User: The target is dTTP/UTP pyrophosphatase from Bacillota: MKIILASNSPRRKELLQQVGIDFEVQAANVEEVTDKTKPDEVVVDLSLLKAKAIADKNPGRVVLAADTVVAYDGKILGKPKDEKDAFLMLSRLSGNTHQVYTGVAIVDETGNINTFAECTEVVMYENSPELIKKYIATGEPMDKAGAYGIQGKGAVLVKEIKGDYNNVVGLPLAKVYRSL

The starting nanobody, numbered sequentially, is: QVQLQESGGGLVQAGGSLRLSCAASGRTISIYSMGWFRKAPGKEREFVAAILSSSGSTYYADSVKGRFAFSRDNAKNTVYLQMNSLKPEDTAVYYCVAILGRLISVKSPGEYDYWGQGTQVTVSS

Backbone model:
């Protein structure tokens, strides 16, 4: 059964492919803003917004949407605006523990909705300004919450995690698989 | 980068109206999402309203919905908060806020990078 992935994220595509889930992409063209303030509620609300937008256009289809934020010190860090913003984000996370939240929304064939959030704690090494600048120069940070990707070249920034690794990549893959 | 200066505060009787202005300098406001927060003595900063850079969509706290209107004048590089049917509970220092482009959680003060100095609004009973 081919599901609809309501995301253009290359990482989410790769994760679904990894476990053999058959899908097609239809990105929601919606304004990704929420009135929720708690990170777990933020990512669920945004995931649901995207899933509903696509499900409304595709009755009878299974729709999967997700949203990922980095939470640190009372702030939600999305994708960096530019390289200066990426440097500030990574400098703030350097030597500290932060949380990655991914929200998931699944609309089934009958229109029933299942949502959940997954939280993973991430501990970074103290990363020198020079290392951070070198990483930013790769271009890898620019489409990622918190300005880093644990799966790619940003792996060298991370000391350890507590929780689901794939959640940090962009999708709590095992839970998603079991929920489809 | 952007600097924000609020004006238009003051003393007003309950049921009255006031219009707050926030003039921006250094950068054009068209690329910023803008908002208003307020702080009353003994309370945490409270979201009042936001306007998105991308769509012009507006968001309001439930406590002010229907009474306050947020608008943008790009030609004057200024945003406005029209406050009608004012109540004593609206008494606070009002802060104009901004963030460049990306705004995810409109009600979270930590989302906004730029803050004005604030203007006092006092609503007498």
């Amino acid at each position: 059964m081919k599901i609809i992935l309501a995301s253009n994220s290359p990482r989410r595509k790769e994760l679904l492919q990894q476990v053999g889930i058959d899908f097609e992409v239809q990105a929601a063209n919606v304004e990704e803003v929420t009135d929720k303030t708690k990170p777990d509620e933020v990512v669920v609300d945004l995931s649901l917004l995207k899933a509903k937008a696509i499900a409304d256009k595709n009755p009878g289809r299974v729709v999967l949407a997700a949203d990922t934020v980095v939470a640190y010190d009372g702030k939600i860090l999305g994708k960096p605006k530019d390289e200066k913003d990426a440097f500030l984000m990574l400098s703030r996370l350097s030597g500290n523990t932060h949380q990655v939240y991914t929200g998931v929304a699944i609309v089934d064939e009958t229109g029933n909705i299942n949502t959940f959030a997954e939280c993973t704690e991430v501990v970074m090494y103290e990363n020198s300004p020079e290392l951070i600048k070198k990483y930013i120069a790769t271009g890898e940070p620019m489409d990622k919450a918190g300005a880093y990707g644990i799966q790619g070249k940003g792996a060298v920034l991370v000391k350890e995690i507590k929780g689901d690794y794939n959640n940090v990549v962009g999708l709590p893959l095992a839970k998603v698989y079991r929920s489809l | 980068q952007v600097q924000l200066q609020e004006s238009g505060g003051g003393l007003v009787q309950a049921g009255g109206s006031l219009r707050l202005s926030c003039a921006a300098s250094g950068r054009t406001i068209s690329i910023y999402s803008m908002g208003w927060f307020r702080k009353a003595p003994g309370k945490e900063r409270e979201f009042v309203a936001a306007i998105l850079s991308s769509s012009g969509s507006t968001y309001y706290a439930d406590s002010v919905k229907g009474r306050f209107a947020f608008s943008r004048d790009n030609a004057k590089n200024t945003v406005y908060l029209q406050m009608n049917s004012l109540k004593p509970e609206d008494t606070a220092v009002y802060y104009c806020v901004a963030i460049l482009g990306r705004l995810i959680s409109v009600k979270s003060p930590g989302e906004y990078d730029y803050w004005g100095q604030g203007t006092q609004v006092t609503v007498s009973s």

All structures and effects here come from computer predictions, not measurements.

Would L100G in the binder be a gain or a loss for binding?

Advisor: A predicted gain. L100, in CDR3, rests against target K81, whereas glycine hydrogen-bonds to it through the backbone. Binder G110 and E111 also gain backbone hydrogen bonds to target K75, so shedding bulk may let the loop settle. This becomes the working design, the baseline for comparison.

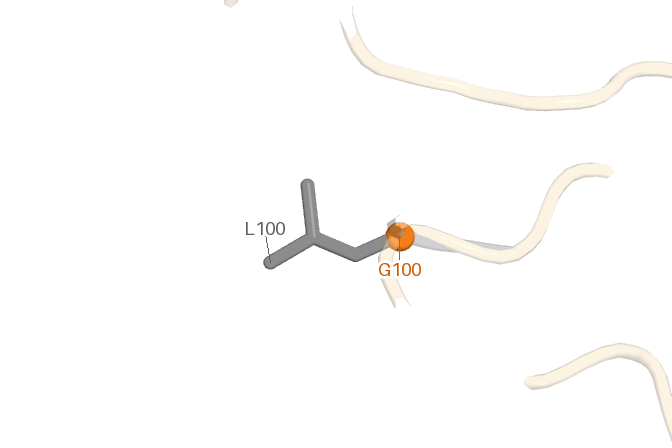
L100G, with no target residue near enough to draw; close-ups show old side chains gray, new ones orange and target residues blue. Each close-up shows one of several predicted models, with close polar atoms joined by dashes; the text follows the consensus of the predictions, so the two can differ.

User: After R102P, does the binder attach better?

Advisor: No, it is predicted to attach less well. CDR3's R102 only grazes target K79, K81 and D85, and proline still grazes the lysines. Binder S54 gains a hydrogen bond to target E31, but Y59 loses its own, and E111 loses its bond to target K75. Proline's rigid backbone may disturb the loop.

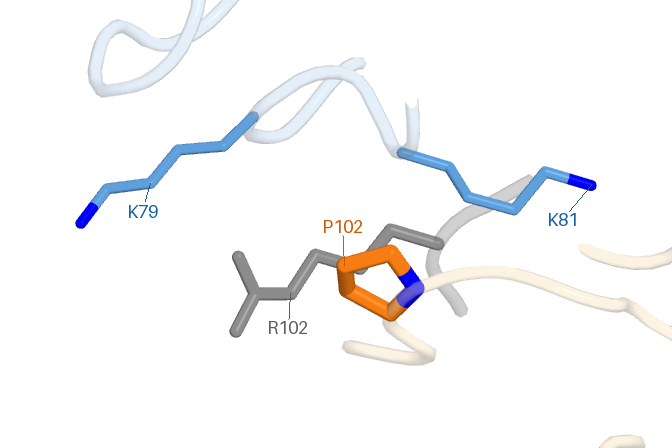
R102P beside target K79 and K81.

User: How would binding shift with Y32F?

Advisor: It would probably not shift, by prediction. Neither ring at this CDR1 position steadily touches the target, so the hydroxyl seems dispensable, though binder V106 stops packing on target D35. Y32 stays.

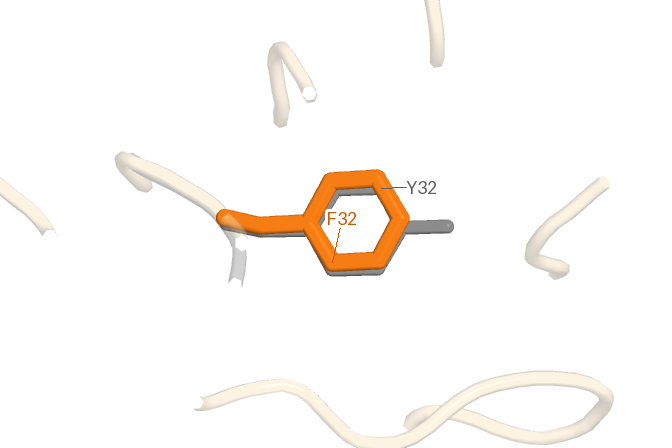
Y32F, with no target residue near enough to draw.

User: Is V106R+K107H+D113L a stronger binder, a weaker one, or unchanged?

Advisor: A much weaker binder in the prediction, which finds no reliable pose. In the working design's CDR3, V106 pairs backbones with target T34 and packs on D35. K107 forms a salt bridge with target D35, and D113 with target K75 and R92. Removing those charges plausibly hurts, but the mutations' effects cannot be separated.

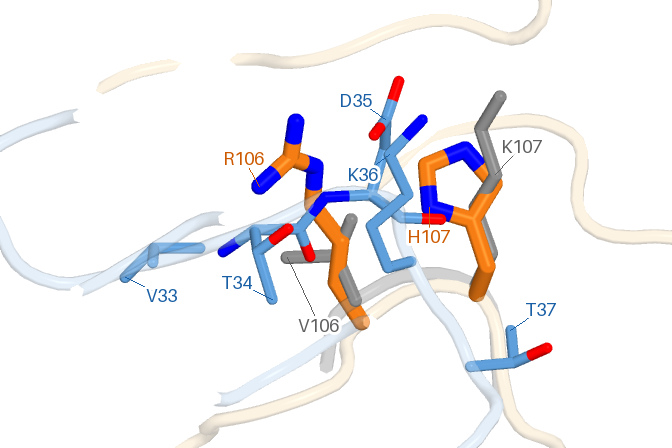
V106R and K107H on the working design's pose, beside target V33 through T37.

User: What is the impact of I104W on binding strength?

Advisor: Predicted strength falls sharply, with no convincing pose left. CDR3's I104 hydrogen-bonds to target T34, backbone to backbone, and packs against target I76. Tryptophan's broad double ring may not fit that hydrophobic spot.

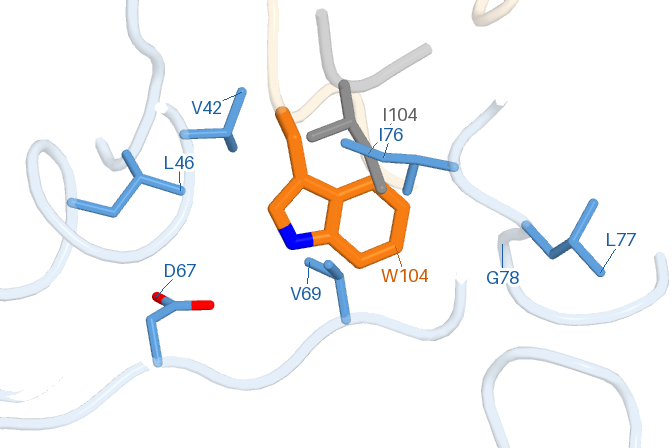
I104W among target V42, L46, V69 and I76.

User: Does S54K+G101S+E111V cost us anything?

Advisor: Yes, much of the predicted binding, and the placement becomes uncertain. Binder S54, in CDR2, brushes target E31, while G101 brushes target K81 and D85. E111 hydrogen-bonds to target K75 and to I76's backbone. Valine cannot make that side-chain bond to I76, though any of the mutations could be responsible.

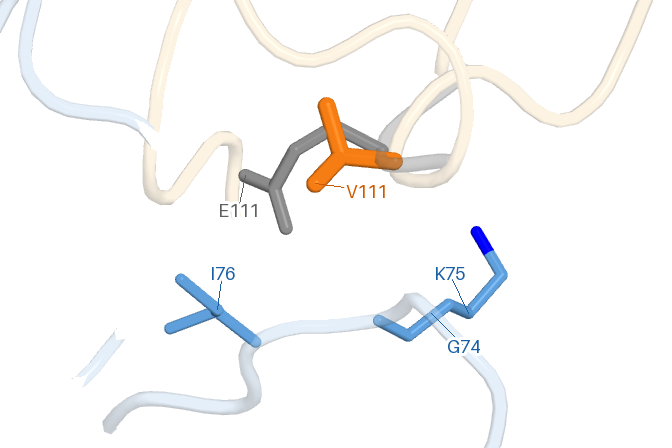
E111V on the working design's pose, beside target G74, K75 and I76.

User: Would G101D be a gain or a loss?

Advisor: A predicted loss. Aspartate packs on target K81, which glycine only skims, and binder D113 gains a salt bridge there. But the target's E31 trades hydrogen bonds from binder S57 and Y59 for one from S54, and its D35 loses the salt bridge with binder K107. Adding a side chain here may shift the whole binder.

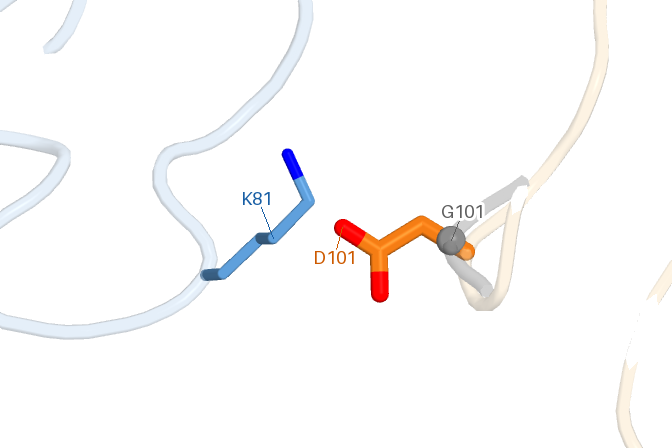
G101D beside target K81, with the previous binder laid onto the new pose.

User: Does the binder attach better after I31T+R102K+E111Q?

Advisor: Yes, it is predicted to attach better. Binder position 31, in CDR1, grazes target K81 before and after, and K102 lacks even arginine's faint contacts. Q111 keeps the hydrogen bond to target I76's backbone but loses that to K75. These contacts do not explain the gain or single out a mutation. All three enter the working design.

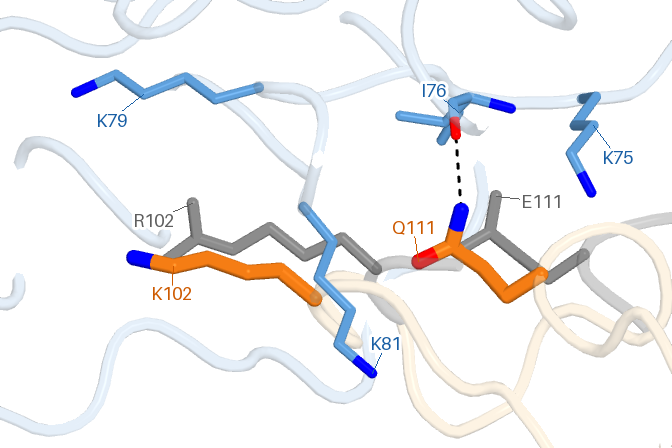
E111Q and R102K with target K75, I76, K79 and K81.

User: How would binding shift with G100Q+L103E+I104V?

Advisor: It would likely weaken greatly, as the prediction yields no dependable pose. Before the change, binder G100 and I104 make backbone hydrogen bonds to target K81 and T34 respectively, and L103 lightly touches target E32 and V33. Bulk at 100, an acid near target E32 and a shorter side chain at 104 are all possible causes.

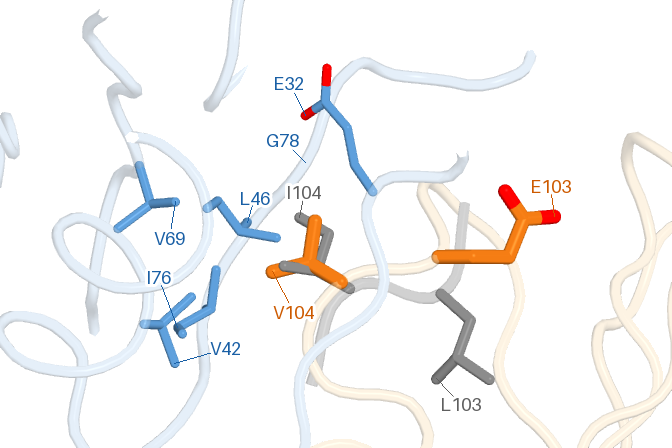
I104V and L103E with target E32, V42, L46, V69 and I76.

User: Where does S33D fall: stronger, weaker or unchanged?

Advisor: A stronger binder, as modelled. CDR1's S33 has no steady target contact, while aspartate forms a salt bridge with target K81. Binder G101 gains a backbone hydrogen bond to that lysine and I104 packs on target I76, although L52 leaves target E31. Pairing the lysine's positive charge probably drives the gain. D33 joins the working design.

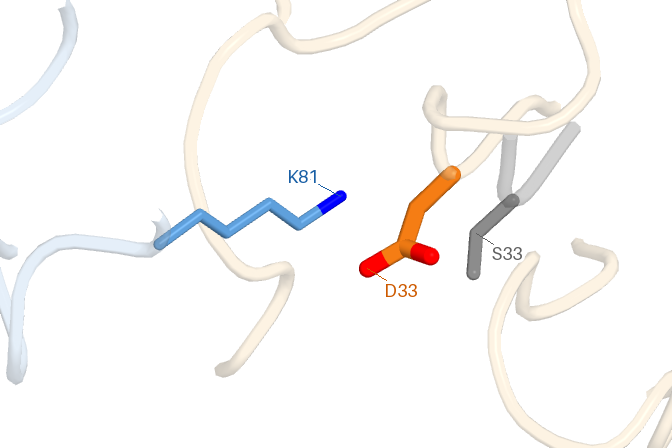
S33D beside target K81.

User: What does D33S+G100L+L103I do to binding strength?

Advisor: Predicted strength decreases. Serine gives up the salt bridge to target K81, and binder T31 loses a backbone hydrogen bond there. L100 barely reaches that lysine, and I103 skims target E32 and V33 as leucine does. Undoing two earlier gains probably explains the decline, leaving L103I's own effect unknown.

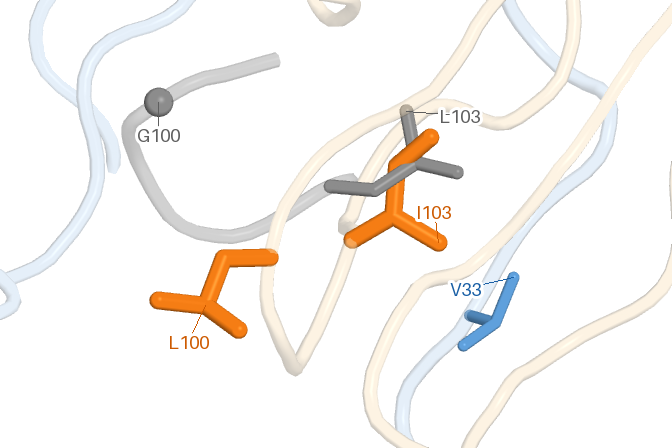
L103I and G100L, with target V33.

User: Is there any cost to G110D?

Advisor: No, predicted binding holds. Glycine and aspartate at this CDR3 position both just brush target G74 and K75, so the new charge finds no salt bridge. Binder I104 loses its packing on target I76, with little apparent effect. G110 stays.

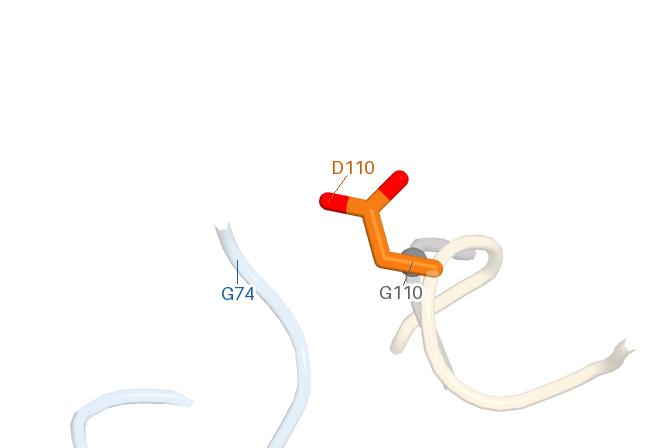
G110D beside target G74.

User: Is R27Q+S57K+I104A a gain or a loss?

Advisor: A large predicted loss. Q27 removes a positive CDR1 charge near target K84, which might seem helpful. However, K57 in CDR2 loses serine's hydrogen bond to target E31, and A104 keeps the backbone bond to target T34 without packing on I76. Binder D33's salt bridge to target K81 also disappears. No single mutation can be blamed.

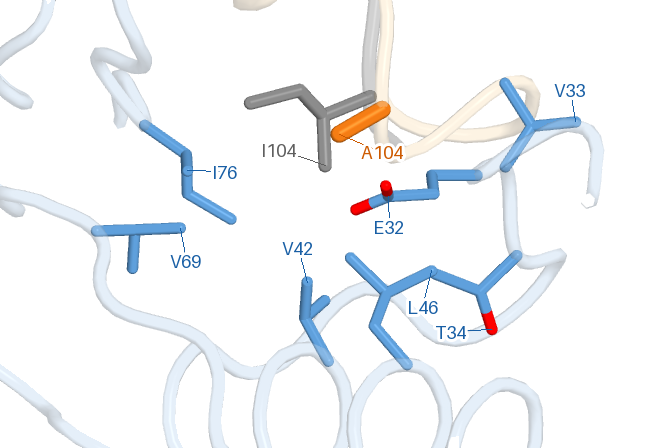
I104A with target T34, V42, L46, V69 and I76.

User: After T31I+S55M+G101D, does the binder attach better?

Advisor: No, it is predicted to attach far less well. Binder I31 retains threonine's backbone bond to target K81, but M55 loses serine's hydrogen bond to target E31. D101 swaps glycine's bond to target K81 for a salt bridge with K75 and contacts with G78 and M89. Binder I104 and V106 lose their packing, suggesting the new contacts displace CDR3.

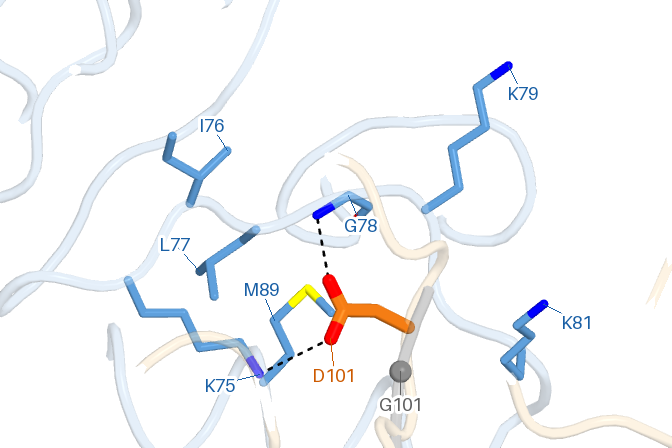
G101D among target K75, G78, K81 and M89.

User: How would binding shift with I104K?

Advisor: It would likely weaken, by prediction. Lysine keeps the backbone bond to target T34 but leaves I76, packing on L46 and V69, forming a salt bridge with D67 and hydrogen-bonding to T68's backbone. Meanwhile, binder D33 and G101 lose their bonds to target K81. That loss, or the cost of burying a charge, may outweigh the new contacts.

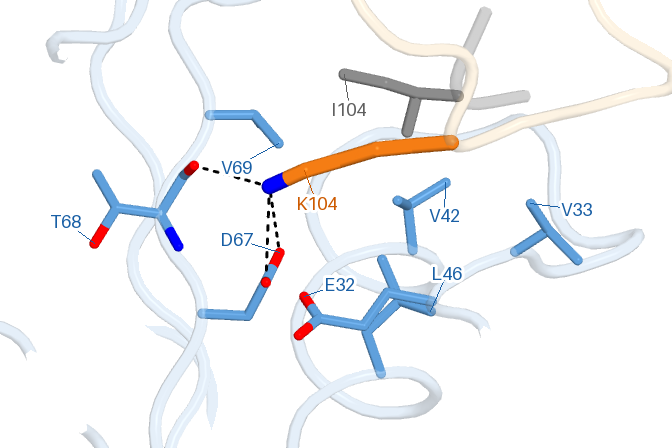
I104K with target L46, D67, T68 and V69.

User: Is G100E+I104Y+S108R stronger, weaker or unchanged?

Advisor: A weaker binder, as computed. E100 forms a salt bridge with target K84 that glycine cannot. Y104 keeps the bond to target T34 but trades I76 for E32, G78 and K79. R108 extends serine's contact with target T37 to G74 and I76. Yet binder G101 loses its bond to target K81, and V106 its packing on target D35. The larger side chains may together unseat the loop.

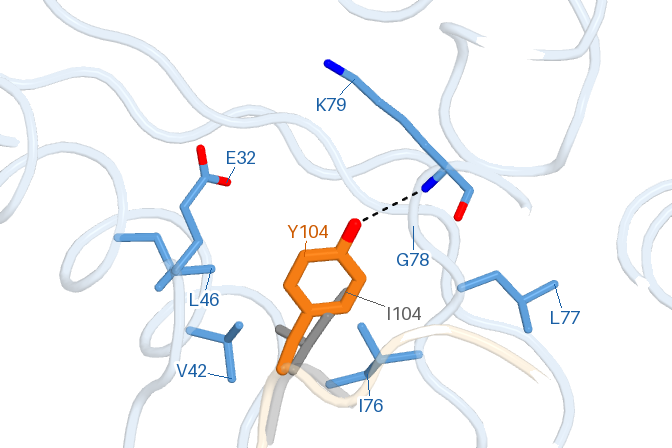
I104Y with target E32, I76, G78 and K79.

User: Which design is best overall, and what does this target want?

Advisor: The best carries I31T+S33D+L100G+R102K+E111Q and is predicted to bind far better than the start, with a confident interface: QVQLQESGGGLVQAGGSLRLSCAASGRTISTYDMGWFRKAPGKEREFVAAILSSSGSTYYADSVKGRFAFSRDNAKNTVYLQMNSLKPEDTAVYYCVAIGGKLISVKSPGQYDYWGQGTQVTVSS

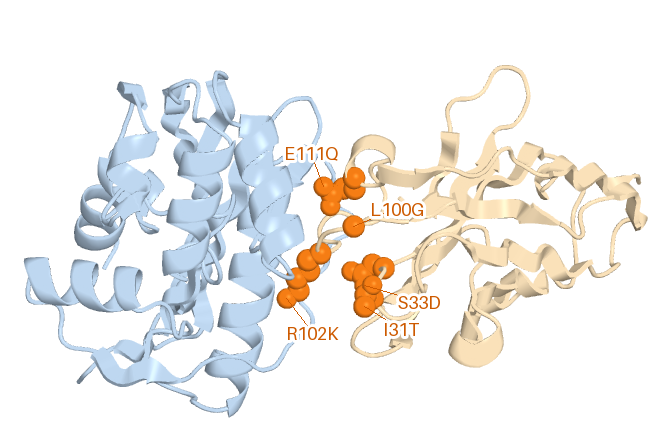
The final complex, with the target pale blue, the binder pale orange and changed side chains as orange spheres.

The predictions favor a CDR3 that lies along target T34 through T37, with binder I104 and V106 pairing backbones with T34. Position 104 seems to need a medium-sized hydrophobic side chain against target I76: tryptophan and lysine each fare worse alone. Glycine is preferred at 100 and 101, and a polar side chain at 111 reaches target I76's backbone.

They also favor complementary charges: binder D33 against target K81, K107 against D35, and D113 against K75 and R92. Binder S55, S57 and Y59 offer hydroxyls to target E31. Support for these CDR2 residues, K107 and D113 comes only from contacts and combined mutants.

Avoid proline at binder position 102, bulk at 100 and 101, and new contacts that come at the expense of those to target E31, D35 and K81.